# Side-chain replacements in a minibinder against a flagellar operon protein

The target is a flagellar operon protein from Bacillales.

Target sequence: MNPIERYAYYPPSVVGEGAIERRTDSDRQKESSSFKQTLTEELNQLPVKLTKHAKDRFIQRNIHLSSQDWNQIYLKMKQAGKMGIGDSLVLTRKAALVVNAPRNMVITAMDLQEASSHIFTNINGTIVINH

Starting binder sequence: NEEEEGGEGGEEGRERRREEERLRRKAVAQAYFLYEEFMRRGPPELAEPSAMLVIIAMSAPLVSIYFRLLRKFRRFLERNYPQYAGLIQ

Predicted starting complex, target first:
Amino acid sequence: MNPIERYAYYPPSVVGEGAIERRTDSDRQKESSSFKQTLTEELNQLPVKLTKHAKDRFIQRNIHLSSQDWNQIYLKMKQAGKMGIGDSLVLTRKAALVVNAPRNMVITAMDLQEASSHIFTNINGTIVINH
Amino acid sequence: NEEEEGGEGGEEGRERRREEERLRRKAVAQAYFLYEEFMRRGPPELAEPSAMLVIIAMSAPLVSIYFRLLRKFRRFLERNYPQYAGLIQ
């Protein structure tokens, strides 16, 4: 008796026409990856883009910015880009962000406790949002 | 910015902005609710998509972008995680 036989693939039962297709773990993983790709494409089309590192930081630090905060960040980054400003520090009541105006991108984020001990270098401008 | 002050009757423009902001606050709260549910109760593969939806709810120029994606997410849940589809109305 072949001891490997228990690893043999057994095709699922098919009841002919009208059979209800069951979701497998492989099907679920493929659809999950496809949906994540759709979300990634939408994130890349947003007016302000986030690096992968910045997205992770927002989530890890539970950084919640209001729509008013984001609207001001949009506007100030556009202004900074027209002025030729590169990297800027954005200070809100909850967080500090490093943004790059020419690339329309948030590079990283940190809570204010971490920011208070951090040394920021190569910053050409500062944007303060105090709501 | 002050440039967003349209000349289309003033009050209608202000009310449209208030409604957009109201819908955005609801979208952000909903997105975080979903994120926290999936972070706490699993499955782990839903944590990342829900986190991305939080970012989109917070940062999209129009809140309708979030709601279109939320509908796609609901359909995905209905097919693959039906026990969670009811979290999205």

All structures and outcomes here are computed predictions, not measurements, and real binding may differ.

1. With phenylalanine in place of Pro49, in its second helix, the binder is predicted to hold the target more tightly than the starting design does. Proline touches the target's Phe35 and Lys36, and the larger ring also reaches Ser32 and Leu39, probably covering this partly hydrophobic helix face more fully. Elsewhere, the binder's Arg24 and Glu45 gain hydrogen bonds to the target's Ser67 and Ser32, respectively. This variant becomes the current lead.

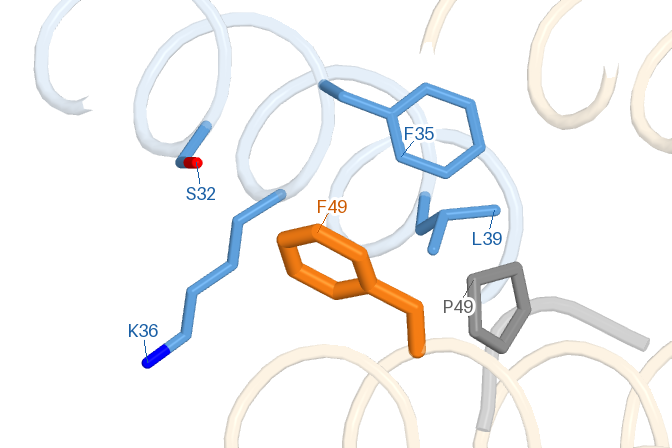
Phenylalanine (orange) in place of Pro49 (gray), with target residues Ser32, Phe35, Lys36 and Leu39 in blue. Dashes in these pictures mark polar contacts in a single prediction; the text counts only contacts that most of the models share.

2. Phenylalanine in place of Val54, also in the second helix, seems from the prediction to be unfavorable to binding. Either side chain rests against the target's Ile59, so the ring adds bulk without finding a new partner. It may fit less comfortably, though the contacts do not show why. Val54 stays.

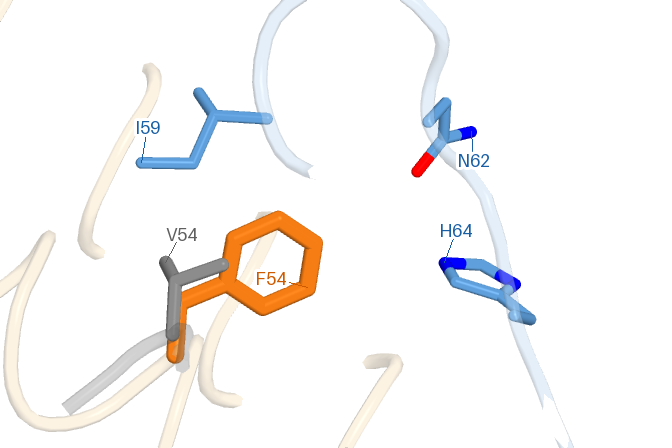
Phenylalanine in place of Val54, with the target's Ile59, Asn62 and His64.

3. Proline in place of Glu48, in the second helix, hurts predicted binding badly. The glutamate lies against the target's Lys36 and forms a salt bridge with it, whereas the variant cannot be placed reliably on the target. Proline removes the charge and lacks a backbone amide hydrogen, so both lost pairing and a disturbed helix could contribute. Glu48 is kept.

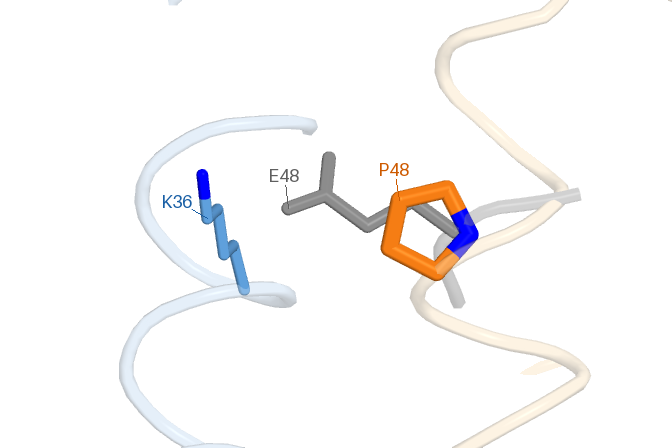
Proline in place of Glu48, overlaid on the current lead's pose beside the target's Lys36.

4. With serine in place of Phe76, in the third helix, the binder is expected to bind far less tightly. The ring lies across the target's Glu31 and Ser32, and without it no dependable complex emerges. A small polar side chain probably cannot supply the same broad contact surface. The current lead is unchanged.

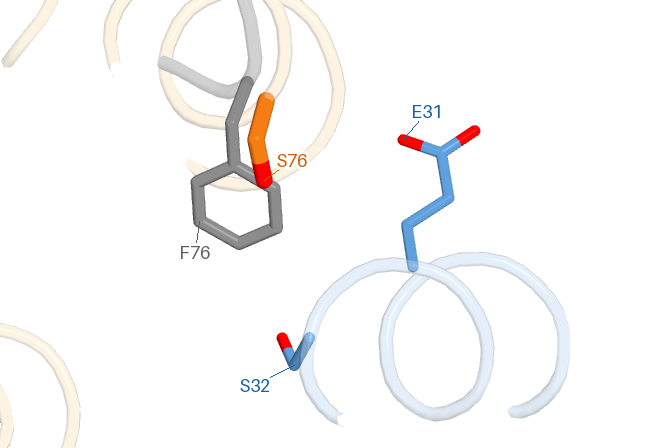
Serine in place of Phe76, overlaid on the current lead's pose beside the target's Glu31 and Ser32.

5. Phenylalanine in place of Pro61, in a binder loop, appears strongly unfavorable to modelled binding. Proline meets the target's Pro47, while the variant's position on the target is uncertain. Proline's rigidity may shape the turn between the second and third helices, or the ring may simply be too large here. Pro61 remains.

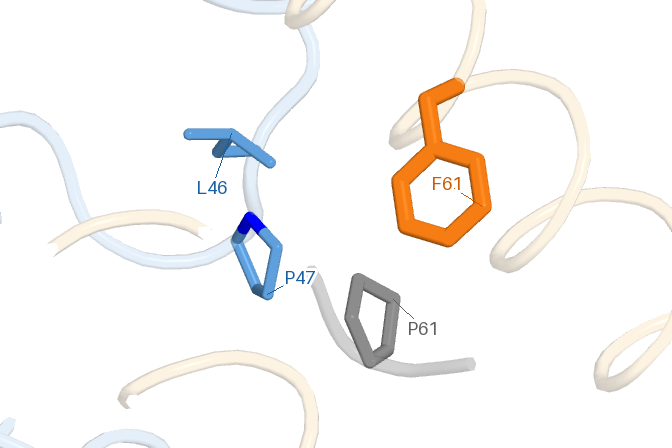
Phenylalanine in place of Pro61, overlaid on the current lead's pose beside the target's Leu46 and Pro47.

6. Isoleucine in place of Lys72, in the third helix, hurts computed binding. Both residues touch the target's Phe35, a reminder that lysine has a hydrocarbon stem as well as a charge. The variant, however, loses the salt bridge from the binder's Arg68 to the target's Glu42, perhaps because the branched side chain shifts its neighbors. The replacement is dropped.

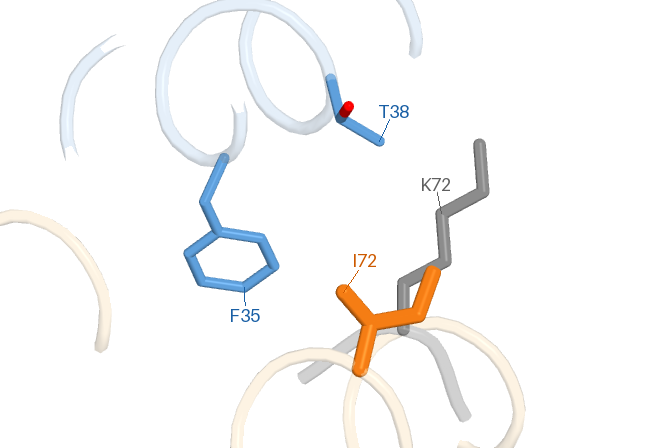
Isoleucine in place of Lys72, with the target's Phe35 and Thr38.

7. With lysine in place of Phe73, the next residue along, binding is predicted to be much weaker. Phe73 meets the target's Phe35, and the lysine variant has no convincing bound arrangement. The likely cost is trading an aromatic contact for a charge in hydrophobic surroundings. Phe73 stays.

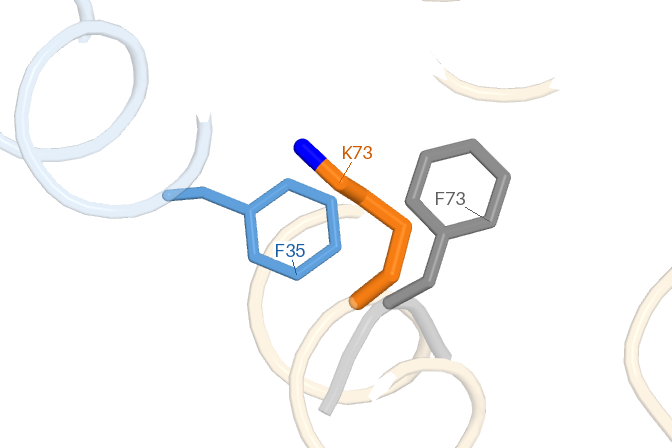
Lysine in place of Phe73, overlaid on the current lead's pose beside the target's Phe35.

8. Phenylalanine in place of Tyr81, in the loop after the third helix, seems inconsequential for predicted binding. Tyrosine leans on the target's Arg28, while phenylalanine, which lacks only the hydroxyl, makes no consistent contact with the target. This suggests that the original contact contributes little. The current lead keeps its tyrosine.

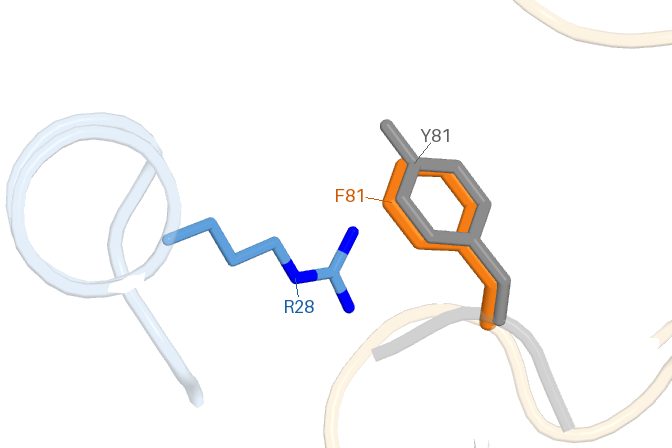
Phenylalanine in place of Tyr81, with the target's Arg28.

9. Leucine in place of Ser59, late in the second helix, helps predicted binding. Serine touches only the target's Trp70, and leucine extends to Leu46 and Leu50 as well. A larger nonpolar side chain plausibly suits this hydrophobic cluster, enough to outweigh a lost hydrogen bond between the binder's Asn80 and the target's Arg23. Leu59 joins Phe49 in the current lead.

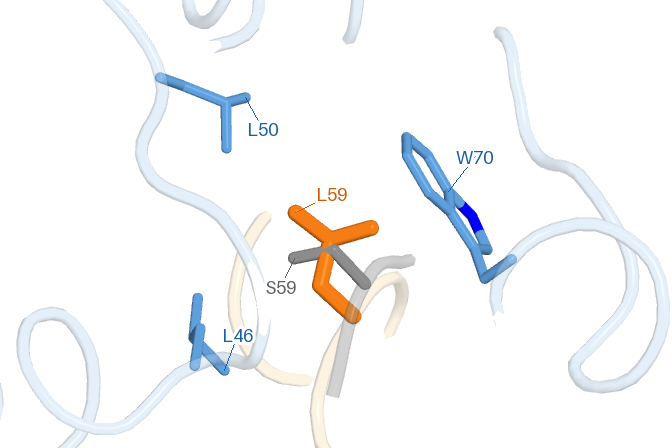
Leucine in place of Ser59, with the target's Leu46, Leu50 and Trp70.

10. With glutamate in place of Ile55, in the second helix, the binder is expected to bind far more tightly. Isoleucine contacts the target's Leu43, Leu50, Lys55 and Ile59. Glutamate gives up Ile59 but keeps the rest, adding a hydrogen bond to the backbone of the target's Leu50 and a salt bridge with its Lys55. The site looks hydrophobic, yet it apparently rewards a side chain that can also satisfy these polar groups. In the binder's first helix, Tyr32 trades a hydrogen bond to the backbone of the target's Phe58 for packing against Phe58 and His64, and Tyr35 gains a hydrogen bond to the target's Asp56. These shifts may contribute too. Glu55 is carried forward.

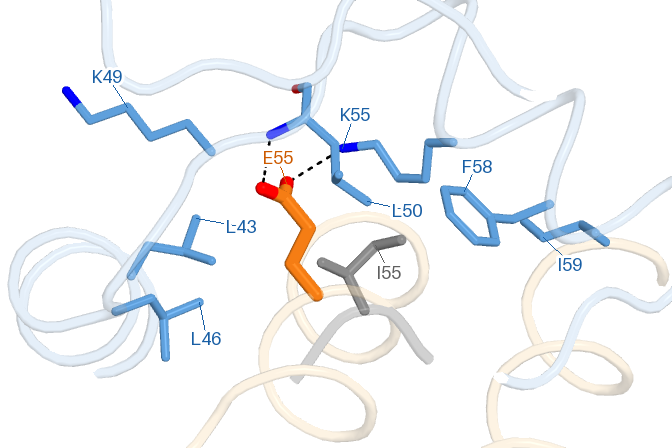
Glutamate in place of Ile55, with the target's Leu43, Leu46, Lys49, Leu50, Lys55, Phe58 and Ile59.

11. Leucine in place of Lys72, in the third helix, looks highly unfavorable to computed binding. Lysine lies against the target's Phe35, but with leucine the model finds no trustworthy complex. Since isoleucine also fares worse here, lysine's charge or flexible reach may matter more than added hydrophobicity. The contacts do not explain why leucine costs more. Lys72 is retained.

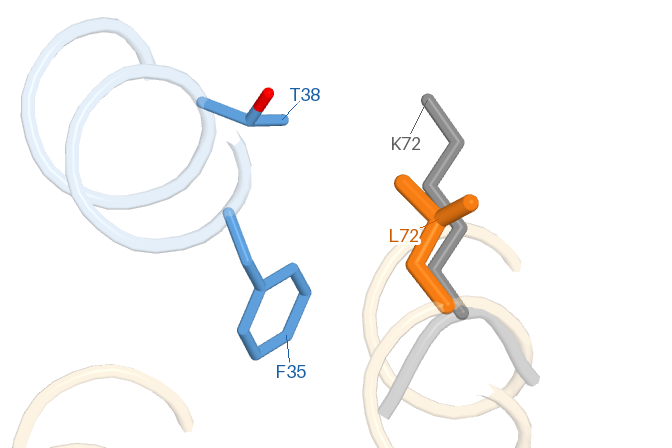
Leucine in place of Lys72, overlaid on the current lead's pose beside the target's Phe35 and Thr38.

12. Tyrosine in place of Leu53, in the second helix, is about neutral for predicted binding. It keeps leucine's contact with the target's Leu39 and adds Phe35. Other contacts rearrange: the binder's Phe76 also reaches Phe35, for example, while its Val54 and Glu55 lose touch with the target's Ile59 and Leu43, respectively. Gains and losses appear to cancel, and Leu53 stays.

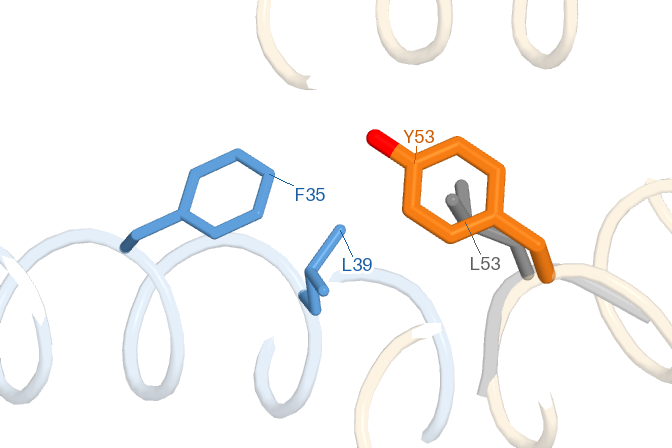
Tyrosine in place of Leu53, with the target's Phe35 and Leu39.

13. With tryptophan in place of Ile56, in the same helix, the modelled grip on the target is much weaker. Tryptophan keeps isoleucine's contacts with the target's Glu42 and Leu43 and adds Leu46. However, the binder's Glu21, Ile65 and Arg79 lose their packing against the target's Ser66, Glu42 and Glu31, respectively. Such scattered losses suggest that the bulky ring changes how the whole binder sits. Ile56 is kept.

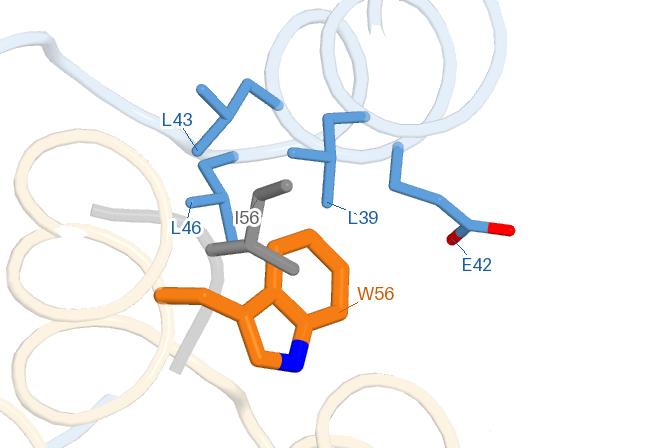
Tryptophan in place of Ile56, with the target's Leu39, Glu42, Leu43 and Leu46.

14. Glutamate in place of Leu69, in the third helix, seems very unfavorable to predicted binding. Leucine nestles against the target's Leu39 and Glu42, and the variant yields no reliable placement. The new carboxylate would face a hydrophobic side chain and a like charge, probably a poor setting compared with the lysine partner available to binder position 55. Leu69 remains.

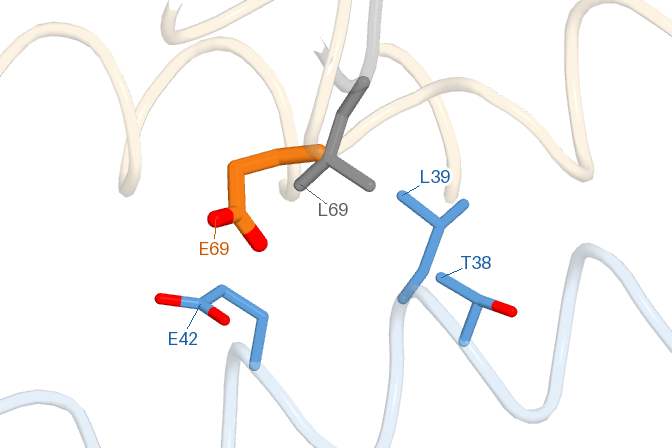
Glutamate in place of Leu69, overlaid on the current lead's pose beside the target's Thr38, Leu39 and Glu42.

15. Glutamate in place of Arg25, in the first helix, is essentially neutral for computed binding. Arginine sits near the target's similarly charged Lys94. Glutamate removes that pairing of like charges, but it forms no salt bridge and only grazes the target's His64. Water may already screen the repulsion, leaving little to gain. The replacement is not adopted.

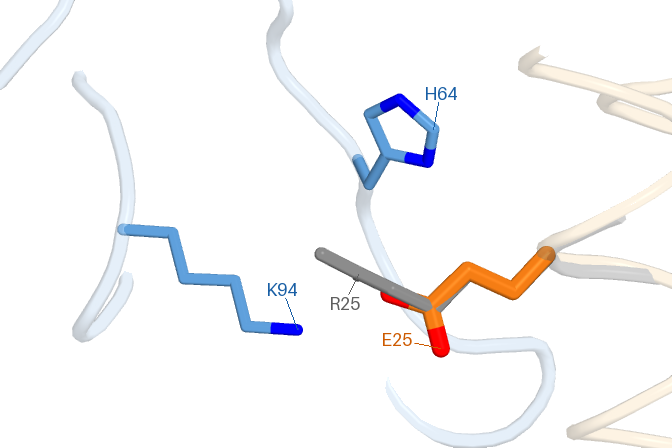
Glutamate in place of Arg25, with the target's His64 and Lys94.

16. With leucine in place of Phe49, in the second helix, the binder is predicted to bind about as tightly as the current lead. Leucine keeps the contacts with the target's Phe35, Lys36 and Leu39 but misses Ser32, amid mixed gains and losses elsewhere. Both side chains reach the target's Leu39, which proline does not, so hydrophobic reach may matter more here than aromaticity. Phe49 stays.

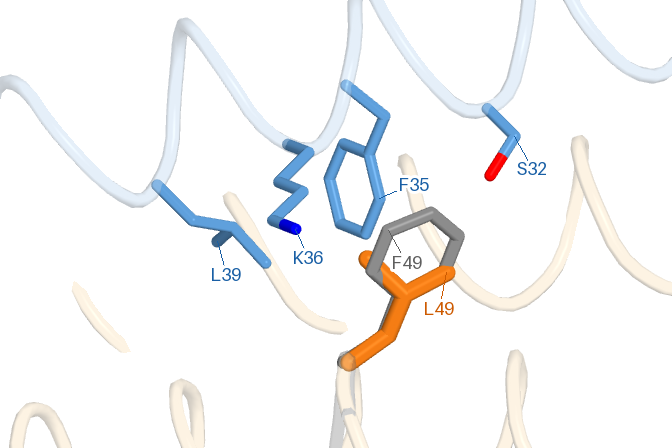
Leucine in place of Phe49, with the target's Ser32, Phe35, Lys36 and Leu39.

The best design overall is variant 10, which carries Phe49, Glu55 and Leu59 and is predicted to bind far better than the starting design.

Final binder sequence: NEEEEGGEGGEEGRERRREEERLRRKAVAQAYFLYEEFMRRGPPELAEFSAMLVEIAMLAPLVSIYFRLLRKFRRFLERNYPQYAGLIQ

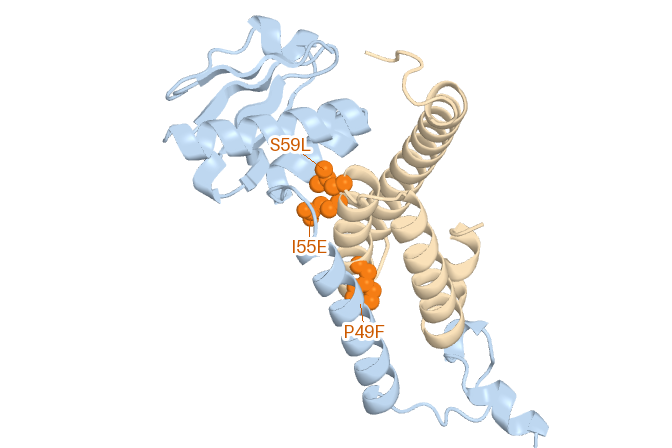
The final complex, with the target in pale blue, the binder in pale orange and the side chains that differ from the start as orange spheres.

Against this target, the predictions favor a largely hydrophobic face on the binder's second and third helices. Phenylalanine or leucine at binder position 49, together with Leu69 and Phe73, covers the target's Phe35 and Leu39, and the binder's Phe76 extends that surface over the target's Glu31 and Ser32. Leucine at binder position 59 suits the patch around the target's Leu46 and Trp70. Glutamate is favored where it has a partner, at binder position 48 opposite the target's Lys36 and at position 55 opposite the target's Lys55 and Leu50 backbone.

The predictions also favor keeping the binder's Pro61 and Lys72. They argue against proline at position 48, large rings at 54, 56 and 61, charges at 69 and 73, branched hydrophobic residues at 72 and a small polar residue at 76. Binder positions 25, 53 and 81 tolerate the replacements tried, with no clear gain in expected binding.